Q: The target is an HPt domain-containing protein from Geobacteraceae: MDNQYRIINQCLQLLKQSEMPTIKKLRVEIQLIQMKRLLLNDALPSEVRSGSCGEEVFEGLLHQMKGICCGGYDGEALSELMERISGMLSILGSEQASPPH

The starting nanobody, numbered sequentially along its chain, is: QLQLVESGGGLVQAGGSLRLSCTASGSYYAMGWFRQGPGKEREFVASITPTYGYTYYADSVKGRFTISRDNAKNTLYLQMNSLKSEDTAVYYCAAVPAGPGSFRFLHWGKGTRVTVSS

Predicted structure:
């Protein structure tokens, strides 16, 4: 089983249980689902999937999500989480980017 | 309108060091470095996020390359240490444009050439 998929699913479960406001929950959920869809695209080389977004990066995401859910909602912590998710999405999507120019 | 200008490329011996710079005009969600070696496809090297500074590296450069930024100068850096011949490539600065829902590197510089000789 892909460890990255396991971590994203855990993040989705933690998000569901969190005290985050509903609109913000939905935005984070959409980004996590988008990340899952990029991971499902097995056309990407496995080195890119594990190297650029390797287990340490995904474990860090899970740790941050646990902090928000266990420590209560914090707007700055949410902003940081959203930026981290966006950074990961950019890496996963970069293998499908248009050529330069 | 949005422009990325790389500098710092050159010829260097294996084991050596080089620092690349990329000066940007405008706002970004993320900046990063890609490279394309002779006869190879373009590949991701490193990226950094704008506010909290999360960094990402390709496994091939982890531990040898360091990405950083100077937000006051709107400048991105790539410190390349312990250079190997396989690091020979044209290095491109790239940016994810600011705005909702954009997660792709859409803006690209013209590149700066790095040649690592044995």
């Amino acid at each position: 089983m892909d460890n990255q998929y396991r971590i994203i699913n855990q993040c989705l479960q933690l998000l569901k249980q969190s005290e985050m406001p509903t609109i913000k929950k939905l935005r984070v959920e959409i980004q996590l689902i988008q990340m899952k869809r990029l991971l499902l695209n097995d056309a990407l080389p496995s080195e890119v999937r594990s190297g650029s977004c390797g287990e340490e990066v995904f474990e860090g995401l899970l740790h941050q999500m646990k902090g928000i859910c266990c420590g209560g909602y914090d707007g700055e912590a949410l902003s940081e989480l959203m930026e981290r998710i966006s950074g990961m999405l950019s890496i996963l999507g970069s293998e499908q980017a248009s050529p330069p120019h | 309108q949005l422009q990325l200008v790389e500098s710092g490329g050159g010829l260097v011996q294996a084991g050596g060091s080089l620092r690349l710079s990329c000066t940007a005009s405008g706002s970004y969600y993320a900046m990063g470095w890609f490279r394309q070696g002779p006869g190879k496809e373009r590949e991701f090297v490193a990226s950094i996020t704008p506010t909290y500074g999360y960094t990402y590296y390709a496994d091939s450069v982890k531990g040898r390359f360091t990405i950083s930024r100077d937000n006051a100068k709107n400048t991105l850096y790539l410190q390349m240490n312990s250079l190997k011949s396989e690091d020979t490539a044209v290095y491109y600065c790239a940016a994810v444009p600011a705005g909702p829902g954009s997660f792709r590197f859409l803006h690209w510089g013209k590149g700066t050439r790095v040649t690592v000789s044995s």

All structures and effects on binding are computed rather than measured.

What does S47→K + T51→V + Y52→R do in the binder's CDR2 region?

A: Predicted affinity decreases. Originally, binder S47 grazes target I91, T51 hydrogen-bonds to target E83, and Y52 lies against target S79, E80 and E83. The variant cannot be placed reliably, though valine's lack of a hydroxyl may contribute.

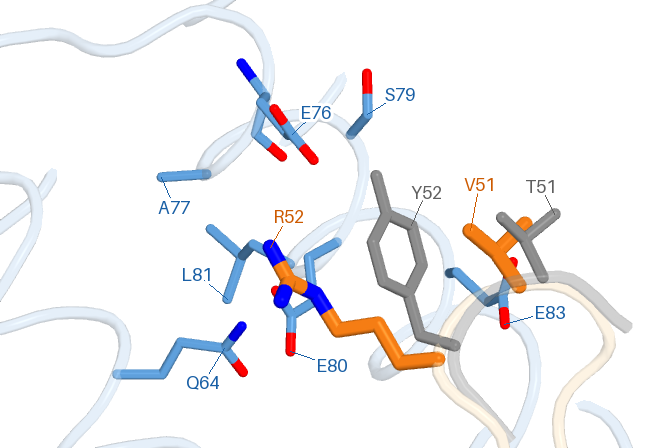
Binder Y52→R and T51→V are overlaid on the earlier pose near target S79, E80 and E83, with old side chains gray, new ones orange and target residues blue. Only one of the repeated predictions is pictured each time, with dashes for its possible hydrogen bonds; the text goes by what most predictions agree on, which may be fewer bonds.

Q: What about T51→Y alone?

A: It is computed to be unfavorable. No dependable pose emerges, but tyrosine is probably too long to reproduce threonine's hydrogen bonding to target E83.

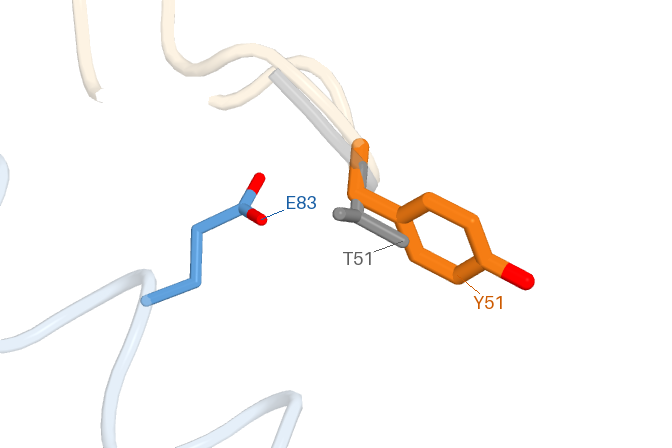
Binder T51→Y is shown beside target E83.

Q: And V96→T, at the start of CDR3?

A: The modelled interface improves, making this the best design so far. Both side chains only brush target S90, so local contacts do not explain the gain. Elsewhere, hydrogen bonds form from binder G53 to target E83 and binder K62 to target G51, while one from binder R42 to target S98 disappears.

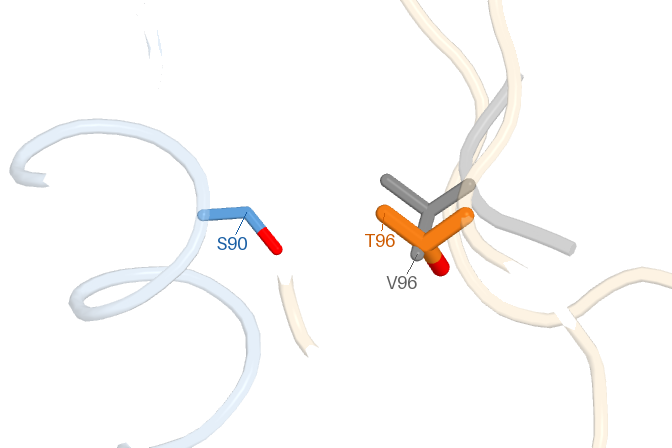
Binder V96→T is shown beside target S90.

Q: With T96 kept, how does Y29→S + Y52→G + Y54→F fare?

A: Predicted affinity falls sharply. In CDR1, serine gives up tyrosine's contact with target S86. Binder F54 keeps its packing but cannot hydrogen-bond to target Q64 and E80. Glycine removes the ring that covered target E76, S79, E80 and E83, plausibly the costliest loss.

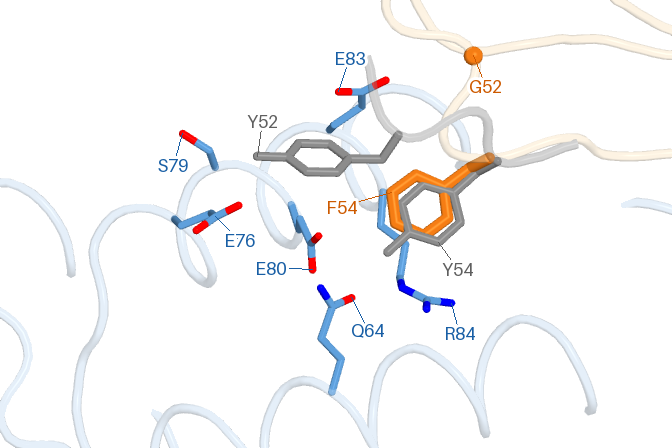
Binder Y54→F and Y52→G appear with target Q64, E76, E80 and E83.

Q: What happens with Y56→D + F103→M?

A: The pair is predicted to be very harmful, and its pose is uncertain. Binder Y56, at the end of CDR2, normally rests on target G87, M88 and I91, while F103 in CDR3 meets target Q34, L38, L89 and S90. Aspartate seems ill suited to a nonpolar patch, but the two effects cannot be separated.

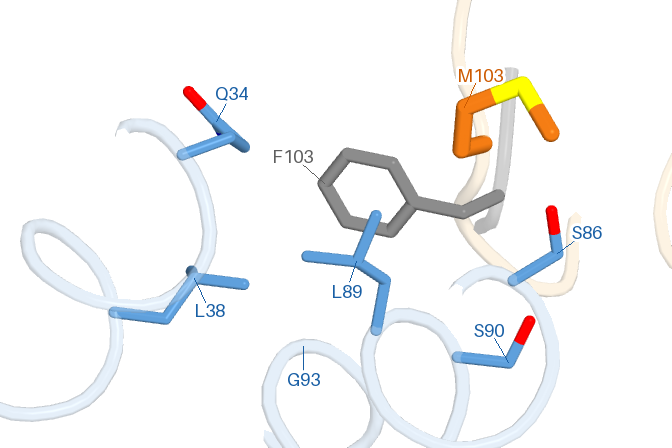
Binder F103→M is overlaid on the earlier pose near target Q34, L38, L89 and S90.

Q: And F105→R, also in CDR3?

A: Predicted affinity decreases greatly. Binder F105 lies against target S90, and with arginine no convincing arrangement is found. A flexible, charged chain probably cannot replace the ring's flat packing surface.

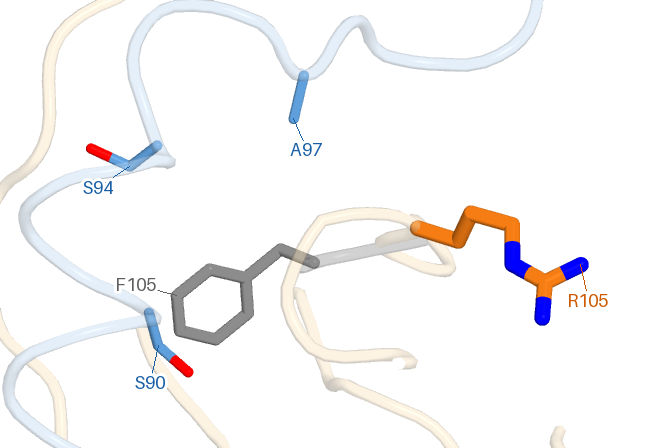
Binder F105→R is overlaid on the earlier pose near target S90, S94 and A97.

Q: How about Y29→F + Y52→N + Y56→W?

A: This is computed to be strongly unfavorable. The tyrosines touched target S86, the acidic stretch around E80 and the patch around M88, respectively. The new contacts are uncertain; asparagine may cover too little surface, or tryptophan may crowd its site.

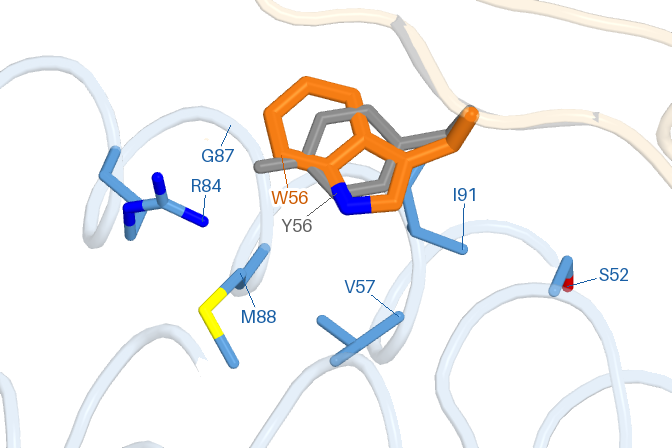
Binder Y56→W appears with target V57, G87, M88 and I91.

Q: What does T49→Y + Y52→K + G53→H do to CDR2?

A: The modelled interface deteriorates, and the binder shifts. Its Y49 hydrogen-bonds to target S86 instead of E83, and its H53 loses glycine's backbone bond to target E83. Binder K52 forms a salt bridge with target E80 but covers less of the helix than tyrosine did. Charge pairing apparently does not offset the combined losses.

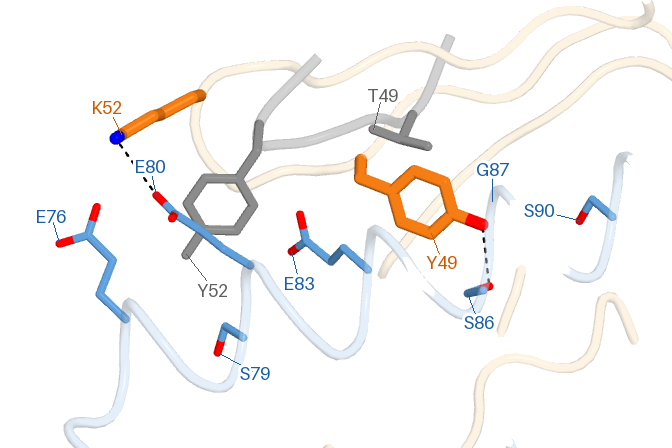
Binder Y52→K and T49→Y appear with target E80, E83 and S86.

Q: And Y54→R alone?

A: Predicted affinity falls steeply, leaving no trustworthy pose. Binder Y54 lay across target E80, E83 and R84. Arginine might seem to suit the glutamates, but it sacrifices the ring and may be repelled by target R84.

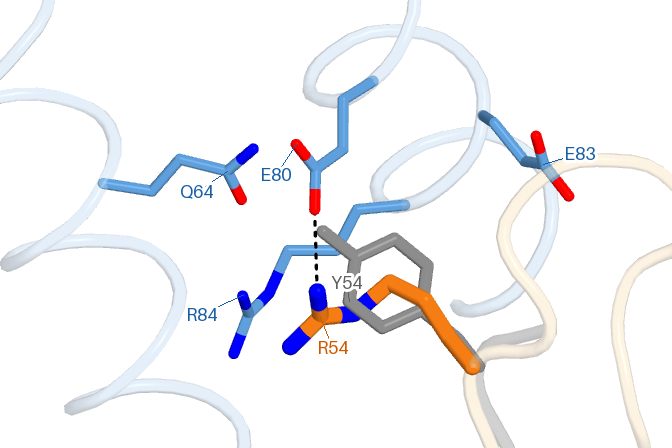
Binder Y54→R appears with target Q64, E80, E83 and R84.

Q: What about P50→A + Y52→R?

A: Together they are predicted to be very harmful. Binder P50 and Y52 both leaned on target E83, and their replacements cannot be located with confidence. Alanine may loosen the loop, while arginine may fit the helix less well than tyrosine.

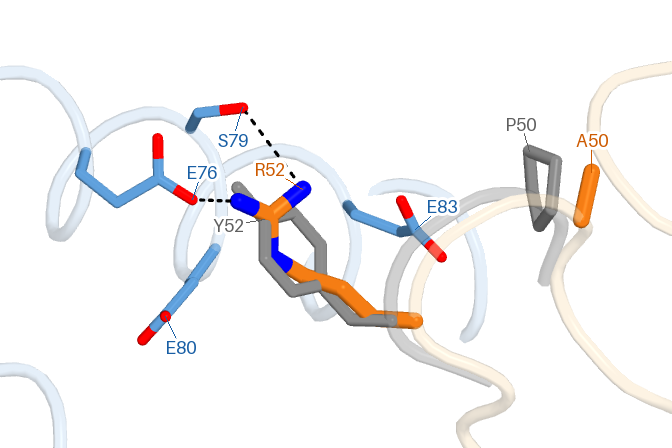
Binder Y52→R and P50→A appear with target E76, S79, E80 and E83.

Q: How does Y54→W + Y56→M turn out?

A: The modelled interface deteriorates markedly. Binder W54 still touches target E80 and R84, and M56 still covers target G87, M88 and I91. However, the tyrosines' hydrogen bonds to target Q64, E80 and the R84 backbone vanish, as does packing from position 54 onto target E83. Hydrophobic bulk alone seems insufficient.

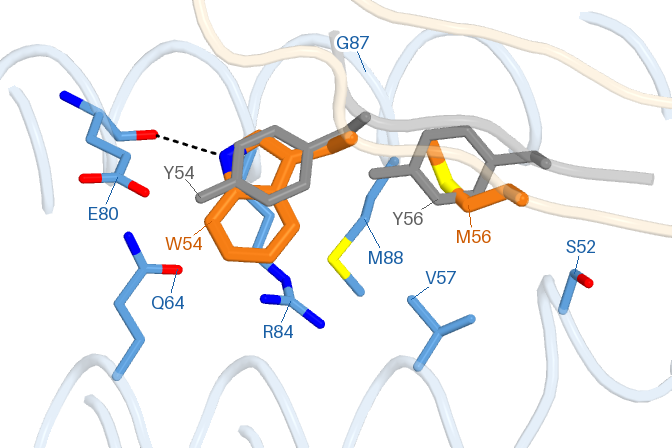
Binder Y56→M and Y54→W appear with target E80, R84, G87 and M88.

Q: And Y52→R + Y54→Q?

A: Predicted affinity decreases substantially, with no well-defined complex. Both binder rings along the target's E80 and E83 give way to flexible polar chains, suggesting that this acidic surface needs packing as well as polar partners.

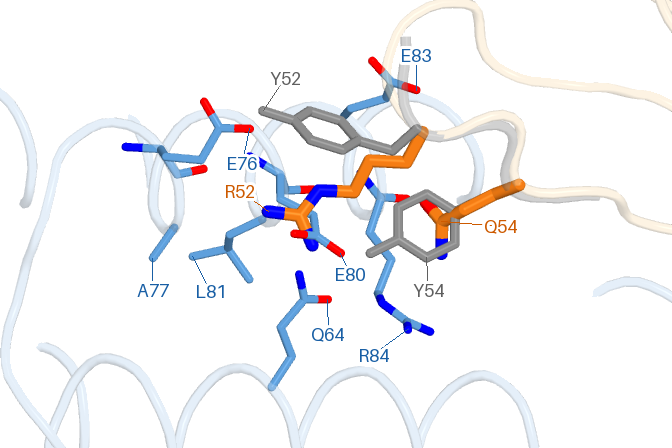
Binder Y54→Q and Y52→R are overlaid on the earlier pose near target E76, E80, E83 and R84.

Q: What happens with Y29→S + Y54→F + F103→I?

A: Predicted affinity rises, and this becomes the best design so far. Binder S29 lets go of target S86, F54 retains packing on target E80, E83 and R84, and I103 keeps target L89 and S90 but no longer reaches Q34 or L38. Binder Y56 gains contact with target V57. No single substitution can take the credit, but the first two also accompanied Y52→G, which points to glycine as the likely problem there.

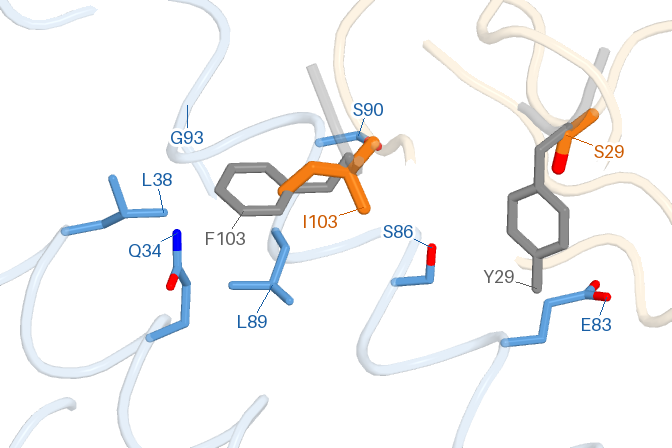
Binder F103→I and Y29→S appear with target L38, S86, L89 and S90.

Q: From that design, what does the reversal F54→Y do?

A: It is computed to be unfavorable, so F54 stays. Tyrosine regains hydrogen bonds to target Q64 and E80 but loses packing against E83. Those bonds may not repay the cost of stripping water from the hydroxyl.

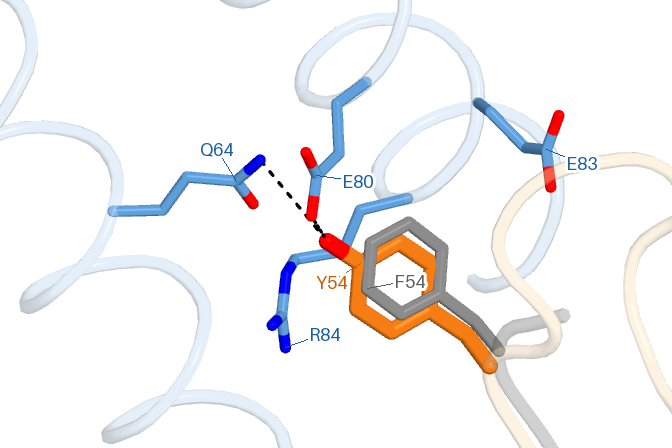
Binder F54→Y appears with target Q64, E80, E83 and R84.

Q: And P100→L, in the binder's CDR3?

A: It is predicted to be harmless, with essentially no change. Neither residue touches the target consistently, which probably explains the tolerance. Proline is retained.

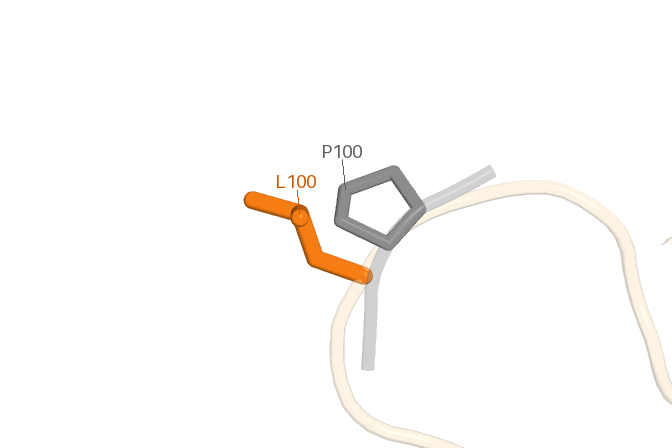
Binder P100→L is shown with no target residue near enough to draw.

Q: How about P50→R + I103→F?

A: The pair is predicted to be helpful and gives the best design so far. Binder F103 again reaches target Q34 and L38, whereas R50 only skims target E83, where proline had packed. Binder F44 also regains target S52. The restored ring is a plausible cause, though neither substitution is isolated.

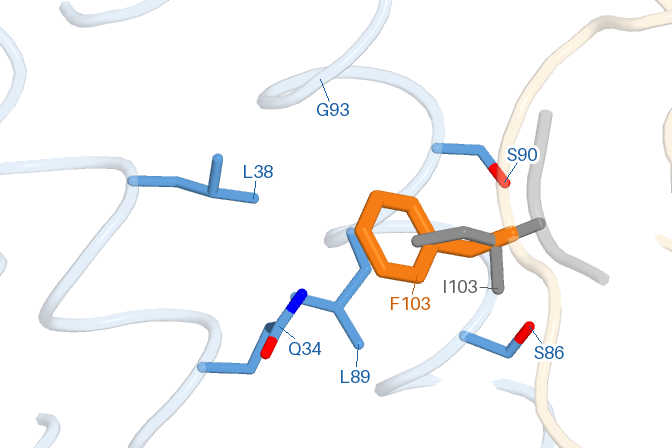
Binder I103→F appears with target Q34, L38, L89 and S90.

Q: What does T49→N + Y52→T + F54→Y do?

A: Predicted affinity falls a long way, and the binder's placement becomes unclear. The variant replaces T49, a hydrogen-bond partner of target E83, removes the broad Y52 ring and restores the hydroxyl already disfavored at binder position 54. Any of these could contribute.

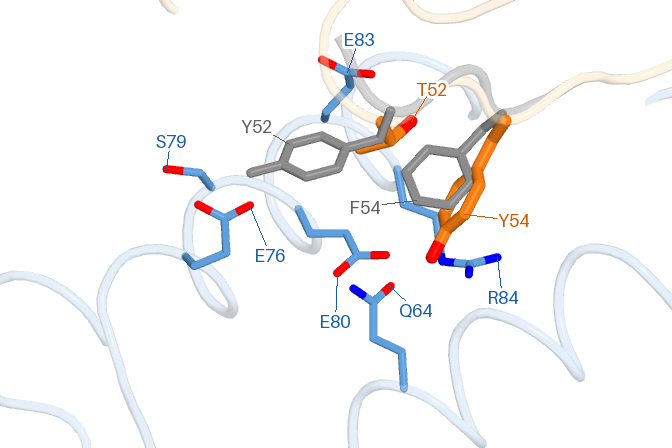
Binder F54→Y and Y52→T are overlaid on the earlier pose near target E76, E80, E83 and R84.

Q: Which design is best overall?

A: The one carrying Y29→S + P50→R + Y54→F + V96→T: QLQLVESGGGLVQAGGSLRLSCTASGSYSAMGWFRQGPGKEREFVASITRTYGFTYYADSVKGRFTISRDNAKNTLYLQMNSLKSEDTAVYYCAATPAGPGSFRFLHWGKGTRVTVSS

Its predicted binding is far better than that of the starting design, with moderate confidence in the modelled interface.

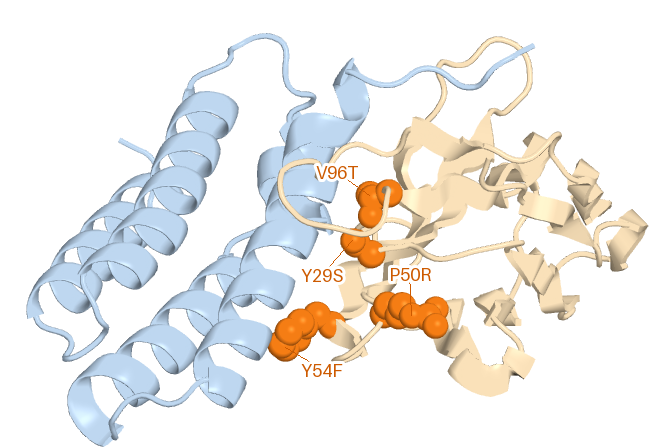
The whole complex shows the target in pale blue and the binder in pale orange, with side chains that differ from the start as orange spheres.

Q: What does this target want from a binder?

A: The predictions favor aromatic rings laid against its helices, with small polar residues around target E83. In the binder, that means threonines at 49 and 51 to hydrogen-bond with that glutamate, tyrosine at 52 along the acidic stretch, and phenylalanine ahead of tyrosine or arginine at 54. Binder Y56 covers the patch around target M88 while bonding to the R84 backbone, and binder F103 and F105 meet the helix at target S90, although isoleucine is workable at 103. Threonine is preferred to valine at binder position 96, for unclear reasons.

The predictions disfavor tyrosine at binder position 51, arginine at 54 or 105, and every variant replacing Y52 or Y56, though those two change only alongside other substitutions. Even on this acidic surface, they argue against trading a well-packed ring for a positive charge.